# Shaping a minibinder for a uracil DNA glycosylase superfamily protein

A lone tryptophan stands in one of the helices at this site, among leucines, phenylalanines and a scattering of charged residues. It belongs to our target, a uracil DNA glycosylase superfamily protein from Pseudomonadota.

Target sequence: MSVGNIDRIKRAVLAQSGIVDKPGKVLYSAGDTLRPHDIYFMGIKPGGTLPTTIRQSLNDLDDGRNEYLDYSWEGRPPGEQKLQKQVRRFLGGLGFDVRGVPASNIVFTRERTVGLHPDLDGDALQSWPIHVEIIDIVKPKAIVAYGSGDKQSPFSYLRDFLCPAEIESIHSEQGNFWCHRFSVEYQGRSLNVVAVPHLTRYSPYTKPAVMRWVAEWIEKAV

Starting binder, 66 residues: MSRSEQERHRARLMARLKKRAAALQDKGEGMSPDERRHLEFIERLIRRLRVLIRIDRLRARRRRRH

The two are predicted to dock like this:
Amino acid sequence: MSVGNIDRIKRAVLAQSGIVDKPGKVLYSAGDTLRPHDIYFMGIKPGGTLPTTIRQSLNDLDDGRNEYLDYSWEGRPPGEQKLQKQVRRFLGGLGFDVRGVPASNIVFTRERTVGLHPDLDGDALQSWPIHVEIIDIVKPKAIVAYGSGDKQSPFSYLRDFLCPAEIESIHSEQGNFWCHRFSVEYQGRSLNVVAVPHLTRYSPYTKPAVMRWVAEWIEKAV
Amino acid sequence: MSRSEQERHRARLMARLKKRAAALQDKGEGMSPDERRHLEFIERLIRRLRVLIRIDRLRARRRRRH
């Protein structure tokens, strides 16, 4: 049941003393998304400057709110900040309702930008055991990530932590940016990963070949 | 990503993981339970990565023969 799963995640978070009292947030989706679902969706890290710690943010798991839909970012109406809209359009183009998708960031600690983060790699390593618990609950066919750089991106951390034998890539149709996908055997099951460039500046929902390439990888997962 | 790029990446990742593991190991009995679990995770990654690096080397030898 999702209530027991929320408690499981709270315990996993509290065990990560290296990050628990840093500013940040674990789940961007409501706690009731901690149940089986076809995808697990993630970005790189929380942005902004809110001082609320990861420990304090655990209270949000019980309130049914979704960061991409129900929160005001940068003074915009809830759900109307650029990245919030991009996420809704991307997931909607893949046939998913954002409210039902378990969503987070590969790194739970908050910083304004990746470049200002004092130890993004260390926090990614500290965050990963919590993702292991979420993945065990959600049992996704695919992890869908936005951020595909070779370093300090959701793609690069997923690649590093899951250690795939092979990676496929296509050009994103924008600049020198690429999309990546791979498959691993994970706890006796196939787990697919697909990553697109960061959605703040990249609109995959306007690129049918990219959208088909992403959707194919979600559908292929068994 | 090409096989050559994947091979170089795996070598760099191995070096980074070994460095982090050594830093945790240097704490000895001063390592917290959370740090101990983190080290165990890093060690599992290192073991899996060794397997992939061995496969990389075998594939590289086969490519040279062809």

All structures and binding effects described here come from computation, and none has been measured. The two-helix binder begins without a reliably predicted position on the target. Each variant carries mutations in the binder and is compared with the baseline, the best design up to that point.

## The binder's first helix

What happens when Arg12Glu and Ala22Arg enter the first helix together? Predicted affinity rises, and both join the baseline. Neither new side chain keeps a lasting contact with the target, so contacts do not explain the gain, and neither mutation can claim it alone.

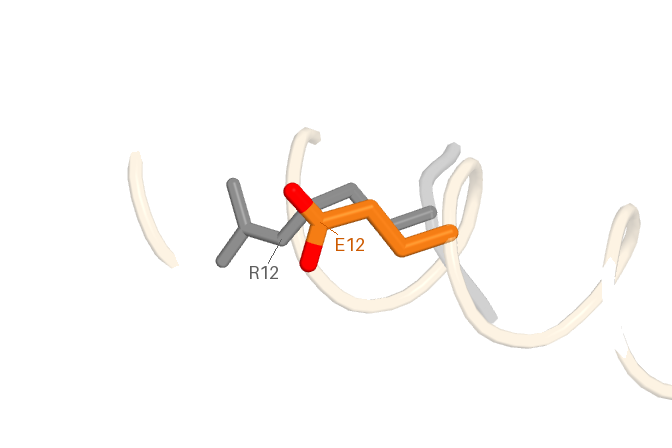
Arg12Glu, with no target residue near enough to draw; close-ups show the old side chain in gray, the new one in orange and target residues in blue. Only one of the repeated predictions is pictured each time, with dashes for its possible hydrogen bonds; a bond that most other predictions lack is treated as absent in the text.

How does Gln6Leu fare, near the start of that helix? It is predicted to improve binding and is kept. The glutamine lay against target Ile167, whereas the leucine meets target Arg159, perhaps favoring the hydrocarbon stretch of that long side chain. Binder Met1 also settles against target Phe155 and Ile167, adding nonpolar contact.

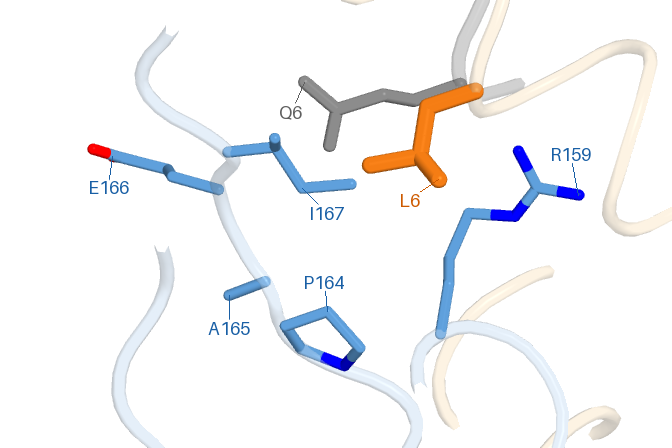
Gln6Leu with target Arg159, Glu166 and Ile167.

## Across the face, from target Ser17 to Cys163

What follows from pairing Leu17Tyr in the first helix with Arg37Glu in the second? The modelled interaction gets much weaker. Binder Leu17 rested on target Leu125, and Arg37 only grazed target Ala15; the variant has no dependable placement. A bulky ring may fit poorly in a leucine-to-leucine contact, but the charge reversal could also be responsible.

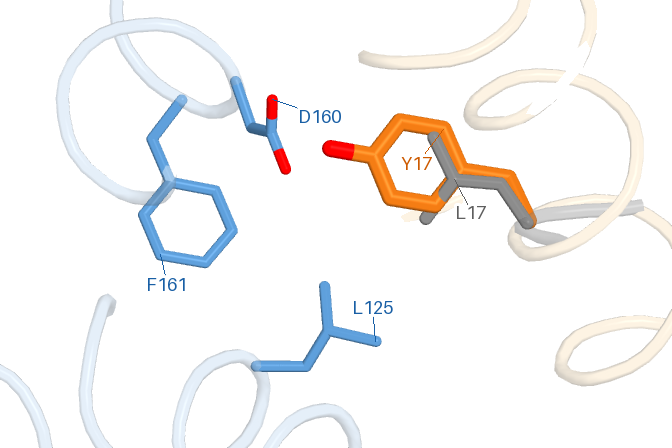
Leu17Tyr, overlaid on the baseline's pose, with target Leu125, Asp160 and Phe161.

How does the second helix respond to Leu45Met, Arg48Trp and Leu52Tyr? Predicted affinity falls sharply. In the baseline, Leu45 meets target Phe161, Arg48 and Leu52 meet target Cys163, and Arg48 hydrogen-bonds to the backbone of target Leu162. The variant cannot be placed with confidence. Two large rings may crowd the cysteine, though no mutation is isolated.

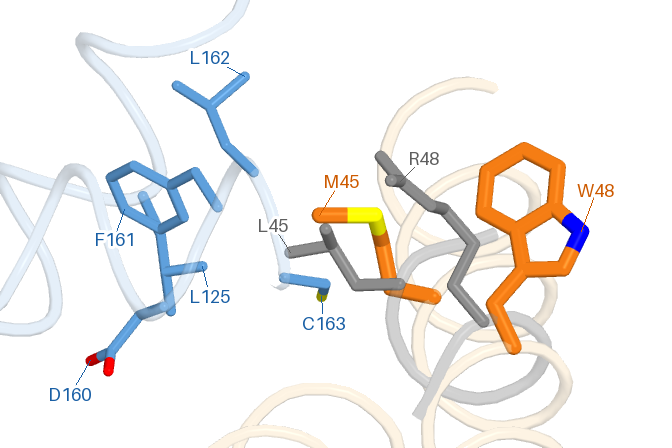
Leu45Met and Arg48Trp, overlaid on the baseline's pose, with target Phe161, Leu162 and Cys163.

What about Asp34Ala, early in the second helix? It is predicted to impair binding. The aspartate touched target Ser17 and formed a hydrogen bond with it, which a methyl side chain cannot do. Alanine holds no lasting contact and the binder adopts a different pose, suggesting that the bond helps position this baseline.

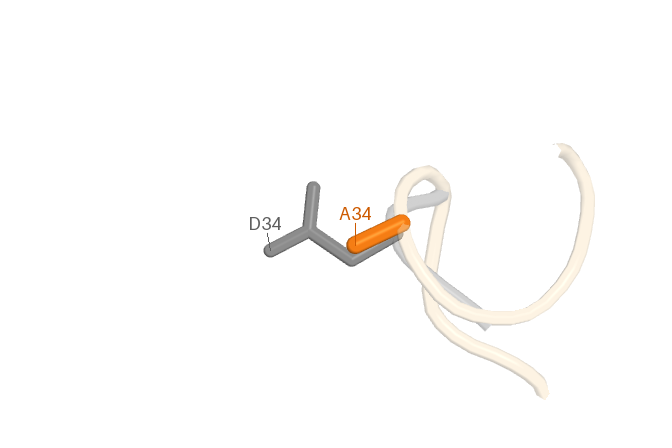
Asp34Ala, with the old binder overlaid on the new pose and no target residue near enough to draw.

And if Asp34Ala comes with Leu17Phe? The modelled interaction becomes far weaker. No reliable pose remains to preserve the contacts with target Ser17 and Leu125. Since Asp34Ala alone cost less, phenylalanine probably adds to the damage. It is as nonpolar as leucine, so its size or shape is the likelier problem.

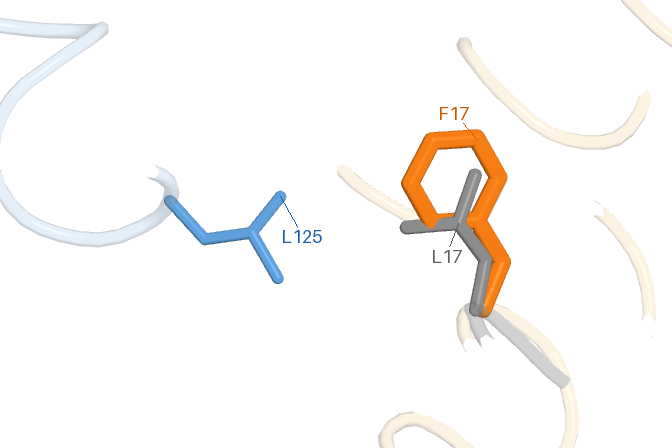
Leu17Phe, overlaid on the baseline's pose, with target Leu125.

Where does the combination of Met1Lys, Leu17Phe and Leu45Tyr lead? Predicted affinity drops steeply, and the binder's position becomes uncertain. Met1 lay against target Phe155, Arg159 and Ile167, with its backbone hydrogen-bonded to target Ser169. Lysine brings positive charge to that partly oily, partly positive patch, while rings replace the leucines facing target Leu125 and Phe161. Any of these could hurt.

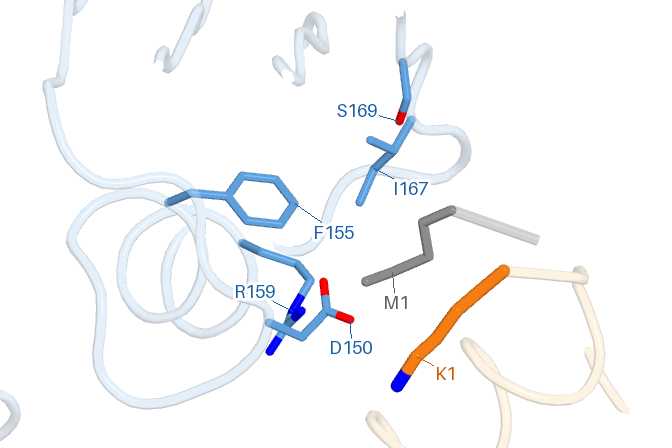
Met1Lys, overlaid on the baseline's pose, with target Phe155, Arg159, Ile167 and Ser169.

What do Leu13Lys and Asp34Val do, one in each helix? Together they are predicted to impair binding severely. Binder Leu13 touched target Asp160, so lysine might seem to offer a salt bridge, but no trustworthy pose emerges to show one. Valine also gives up the side-chain hydrogen bond to target Ser17, and the two effects cannot be separated.

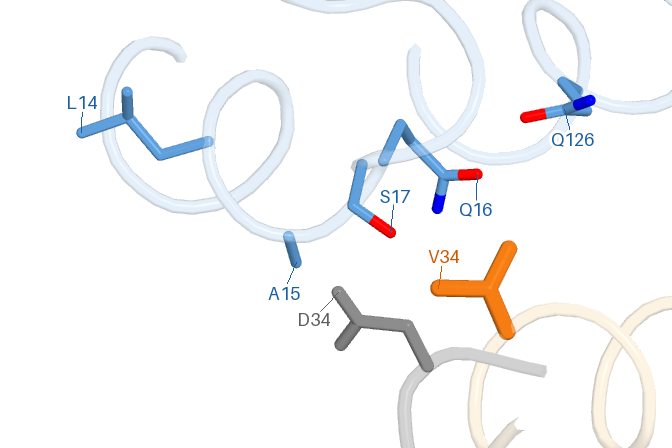
Asp34Val with target Ala15, Gln16, Ser17 and Gln126.

How do Leu13Met, Phe41Ala and Leu45Gln work out? The modelled interaction weakens greatly, leaving no convincing placement. Binder Phe41 covered target Leu125, Trp128 and Pro129, while Leu45 met target Phe161. Removing the ring and making its neighbor polar plausibly strips away much of a hydrophobic contact. The part played by methionine, replacing the leucine beside target Asp160, is unknown.

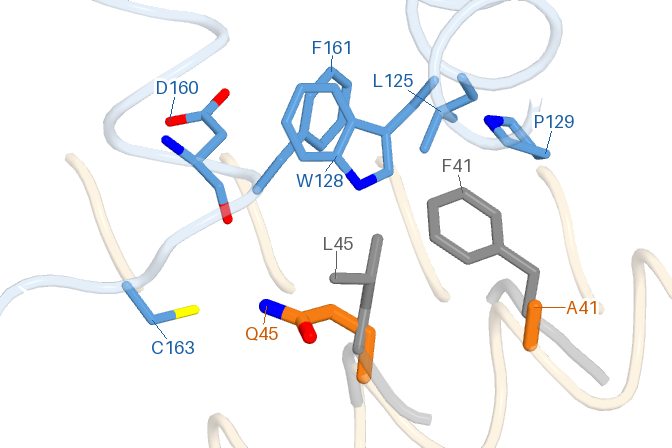
Leu45Gln and Phe41Ala, overlaid on the baseline's pose, with target Leu125, Trp128, Pro129 and Phe161.

What is the effect of His38Leu, in the second helix? Predicted affinity goes up, and the mutation enters the baseline. Histidine touched target Leu125 and Gln126 and hydrogen-bonded to the latter; leucine keeps only the Leu125 contact. Binder Ile42 now reaches Leu125 too, Phe41 reaches target Phe161, and Arg37 bonds to the backbone of target Ala15, although Met1 leaves target Phe155. A fuller hydrophobic cluster appears to outweigh the lost hydrogen bond.

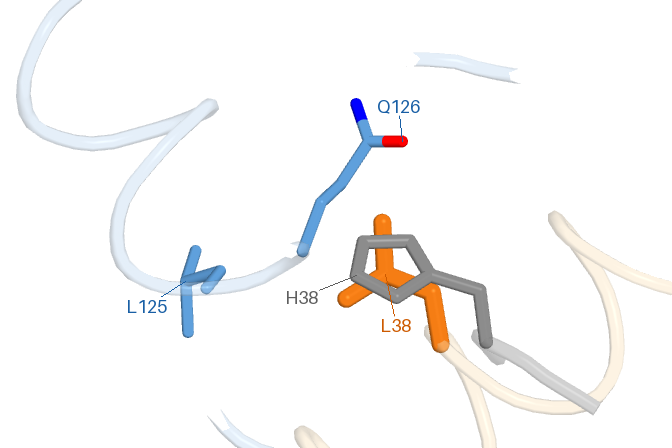
His38Leu with target Leu125 and Gln126.

## Beside target Arg159 and Asp160

Back in the first helix, what comes of His9Ala? The modelled interaction gets stronger, so alanine is carried forward. Histidine lay against target Arg159 and hydrogen-bonded to both it and target Asp160, whereas alanine just brushes Arg159. Binder Met1 regains target Phe155, and Leu49 loses target Cys163. The contacts give no clear reason for the gain; perhaps histidine's bonds did not repay the cost of burying a polar ring.

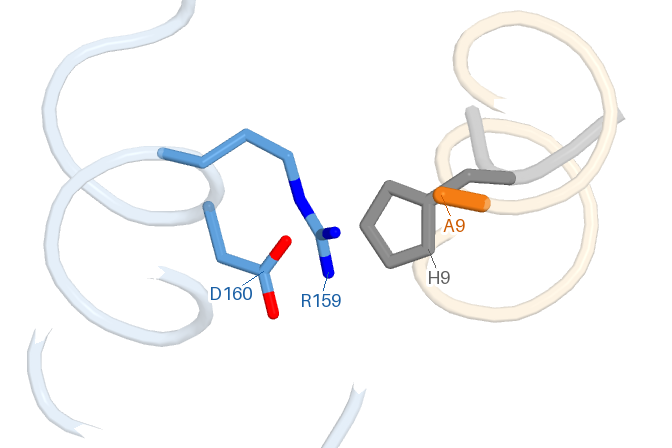
His9Ala with target Arg159 and Asp160.

What if Glu7Gln, Ala9Leu and Leu13Ala arrive together? They are predicted to improve binding, and all three are kept. Position 7 stays clear of the target. Leu9 reaches target Asp150 and Arg159, while Ala13 largely withdraws from target Asp160. Binder Met1 gains a backbone-to-backbone hydrogen bond with target Ile167, and Leu49 returns to target Cys163. Less favorably, binder Leu6 leaves Arg159 and binder Arg16 approaches its like charge. Moving bulk one turn along the helix may improve the fit, though this variant cannot divide the credit.

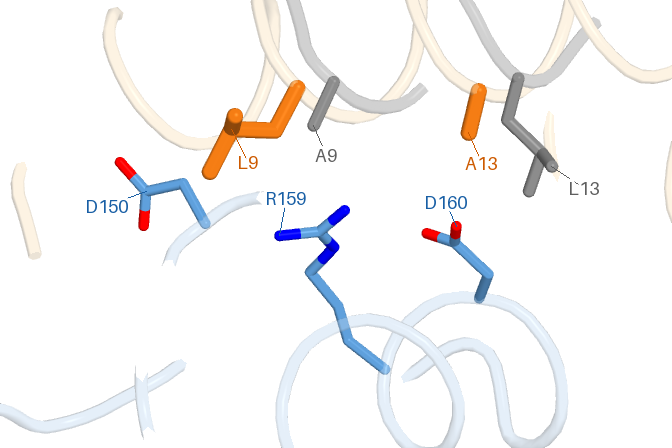
Ala9Leu and Leu13Ala with target Asp150, Arg159 and Asp160.

## The second helix and the binder's loops

How does Phe41Thr fare by itself? Predicted affinity falls a long way. The phenylalanine nestled against target Leu125, Trp128 and Phe161, while the small, polar threonine only skims target Pro129. Binder Met1 also loses its backbone bond to target Ile167, and binder Glu5 nears the like charge of target Asp150. In this setting the ring seems important for filling the hydrophobic patch.

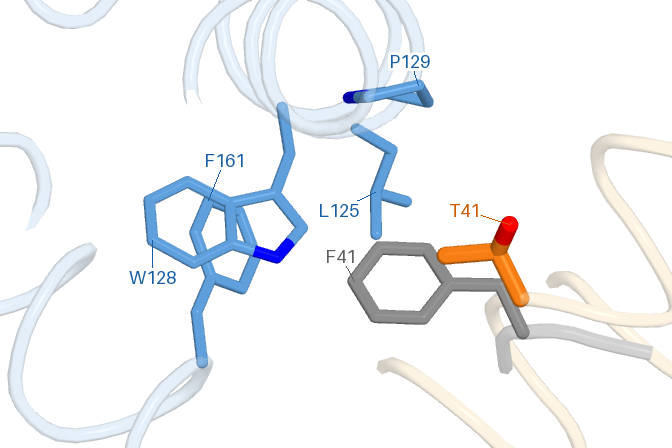
Phe41Thr with target Leu125, Trp128, Pro129 and Phe161.

What does Asp34Ala do on the present baseline? Predicted affinity is essentially unchanged, and the baseline keeps its aspartate. Hydrogen bonds to target Ser17, including its backbone, give way to a faint touch, and binder Glu5 again nears target Asp150. The same mutation was costly earlier, so the rest of the interface may now hold the binder in place without these bonds.

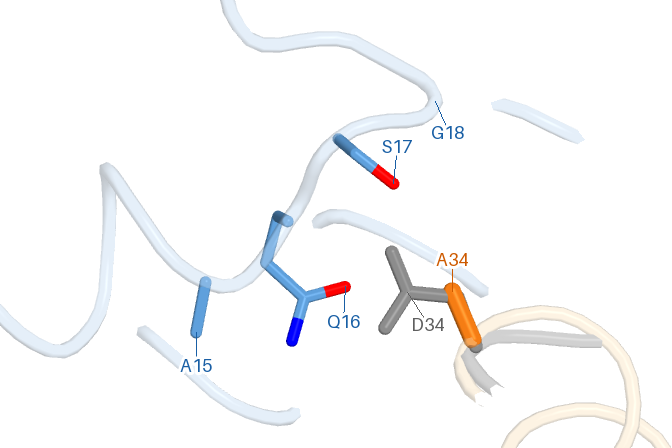
Asp34Ala with target Ala15, Gln16, Ser17 and Gly18.

What happens when Ser2Thr, Phe41Thr and Arg48Pro are combined? The modelled interaction stays about as strong, and none is adopted. Position 2 has no lasting contact either way. Thr41 trades the ring's contacts for target Pro129, and Pro48 still meets target Cys163 but lacks arginine's bonds to the backbone of target Phe161 and Leu162. Binder Leu6 regains target Arg159 and Asp34 bonds to the backbone of target Gly18, while Leu9 leaves target Asp150. Proline can bend a helix and might reseat this one, but the contacts do not really explain why Thr41 is tolerated here.

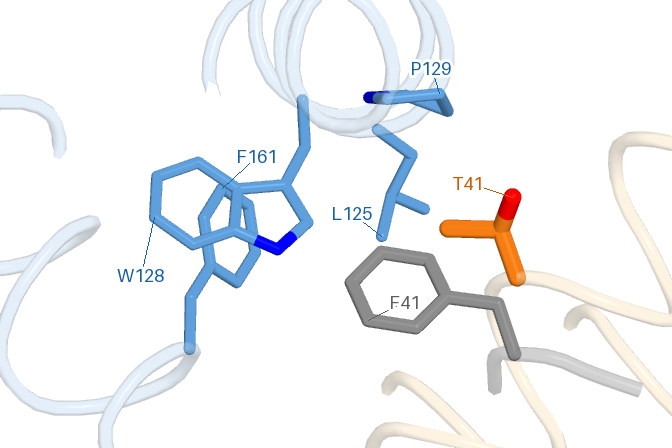
Phe41Thr with target Leu125, Trp128, Pro129 and Phe161.

And Glu29Asp, in the loop between the helices? Predicted affinity holds level, so the baseline stands. Neither residue engages the target, and shortening the side chain preserves its charge. Binder Glu5 comes near target Asp150 once more, at no evident cost.

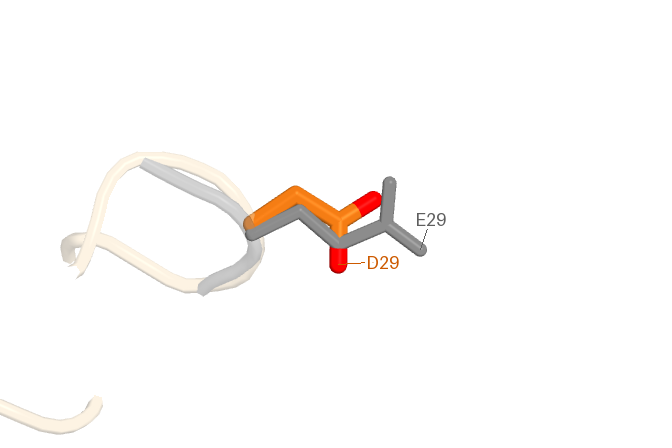
Glu29Asp, with no target residue near enough to draw.

What results from Glu40Ala, in the second helix? It is predicted to impair binding and is set aside. Neither side chain has a persistent contact with the target, so the interface offers no explanation. The glutamate might help by offsetting positive charge within this arginine-rich binder.

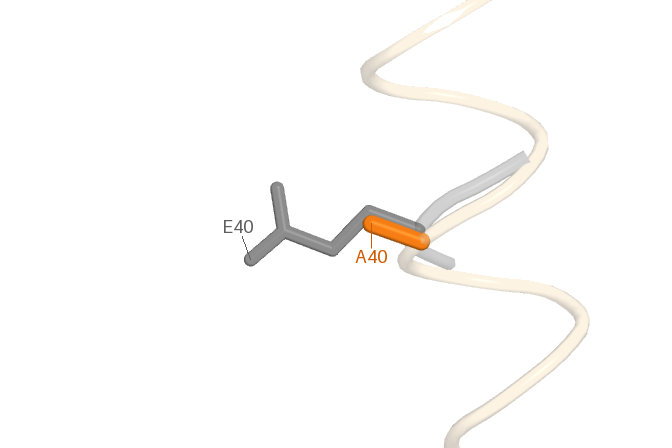
Glu40Ala, with no target residue near enough to draw.

## Opposite target Asp160

What does Ala13Leu do, restoring the original residue in the first helix? The modelled interaction gets much weaker. Leucine presses against target Asp160, which alanine hardly reached. Binder Met1 loses its backbone bond to target Ile167, and Leu6 exchanges target Glu166 for Arg159. Binder Arg16 moves away from Arg159, but that relief is evidently not enough. With leucine now at position 9, a second bulky residue may shift the helix or shield the aspartate from water.

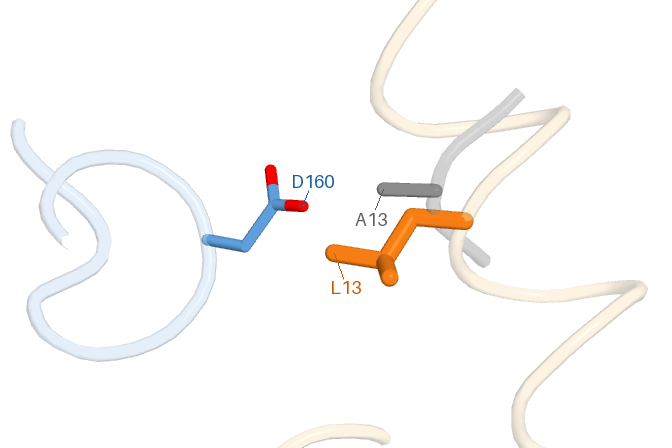
Ala13Leu with target Asp160.

## What this target wants from a binder

The best design carries Gln6Leu, Glu7Gln, His9Leu, Arg12Glu, Leu13Ala, Ala22Arg and His38Leu. Its predicted affinity is far above that of the start, and its interface is modelled with confidence.

Final sequence: MSRSELQRLRAEAMARLKKRARALQDKGEGMSPDERRLLEFIERLIRRLRVLIRIDRLRARRRRRH

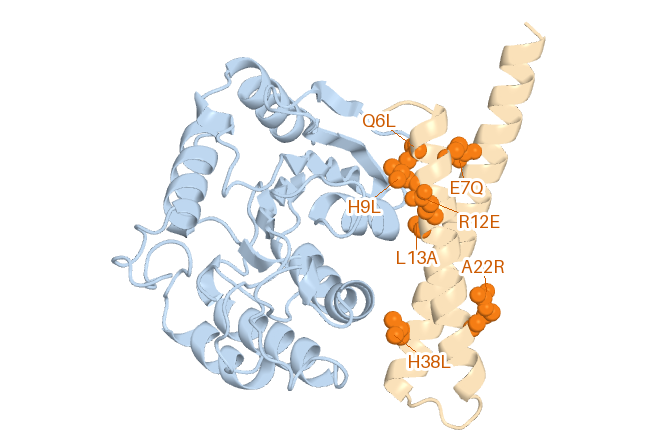
The final complex, with the target in pale blue, the binder in pale orange and side chains that differ from the start as orange spheres.

The predictions favor hydrophobic coverage of target Leu125, Trp128 and Phe161. Binder Leu17, Leu38 and Ile42 gather around Leu125, Phe41 spans the patch, and Leu45 meets Phe161. Binder Leu49 and Leu52 extend this face to target Cys163. At the other end, Met1 lies against target Phe155 and Ile167 and bonds through its backbone to Ile167 and Ser169, with Leu6 alongside. Near target Arg159 and Asp160, the favored pairing is leucine at position 9 and a small alanine at 13.

Polar contacts surround this core. Binder Arg16 and Arg20 form salt bridges with target Asp160 and Asp119, respectively, and Arg10 bonds to the backbone of target Pro164 and Ala165, though none of these was tested by mutation. The bonds from binder Asp34 and Arg48 appear dispensable in some settings.

The predictions argue against histidine at binder positions 9 and 38, bulk at 13 alongside Leu9, shrinking Phe41 on its own, and replacing Glu40 with alanine. They also give reason to avoid aromatic rings in place of Leu17, Leu45 or Leu52, although those were tried only in combination with other mutations.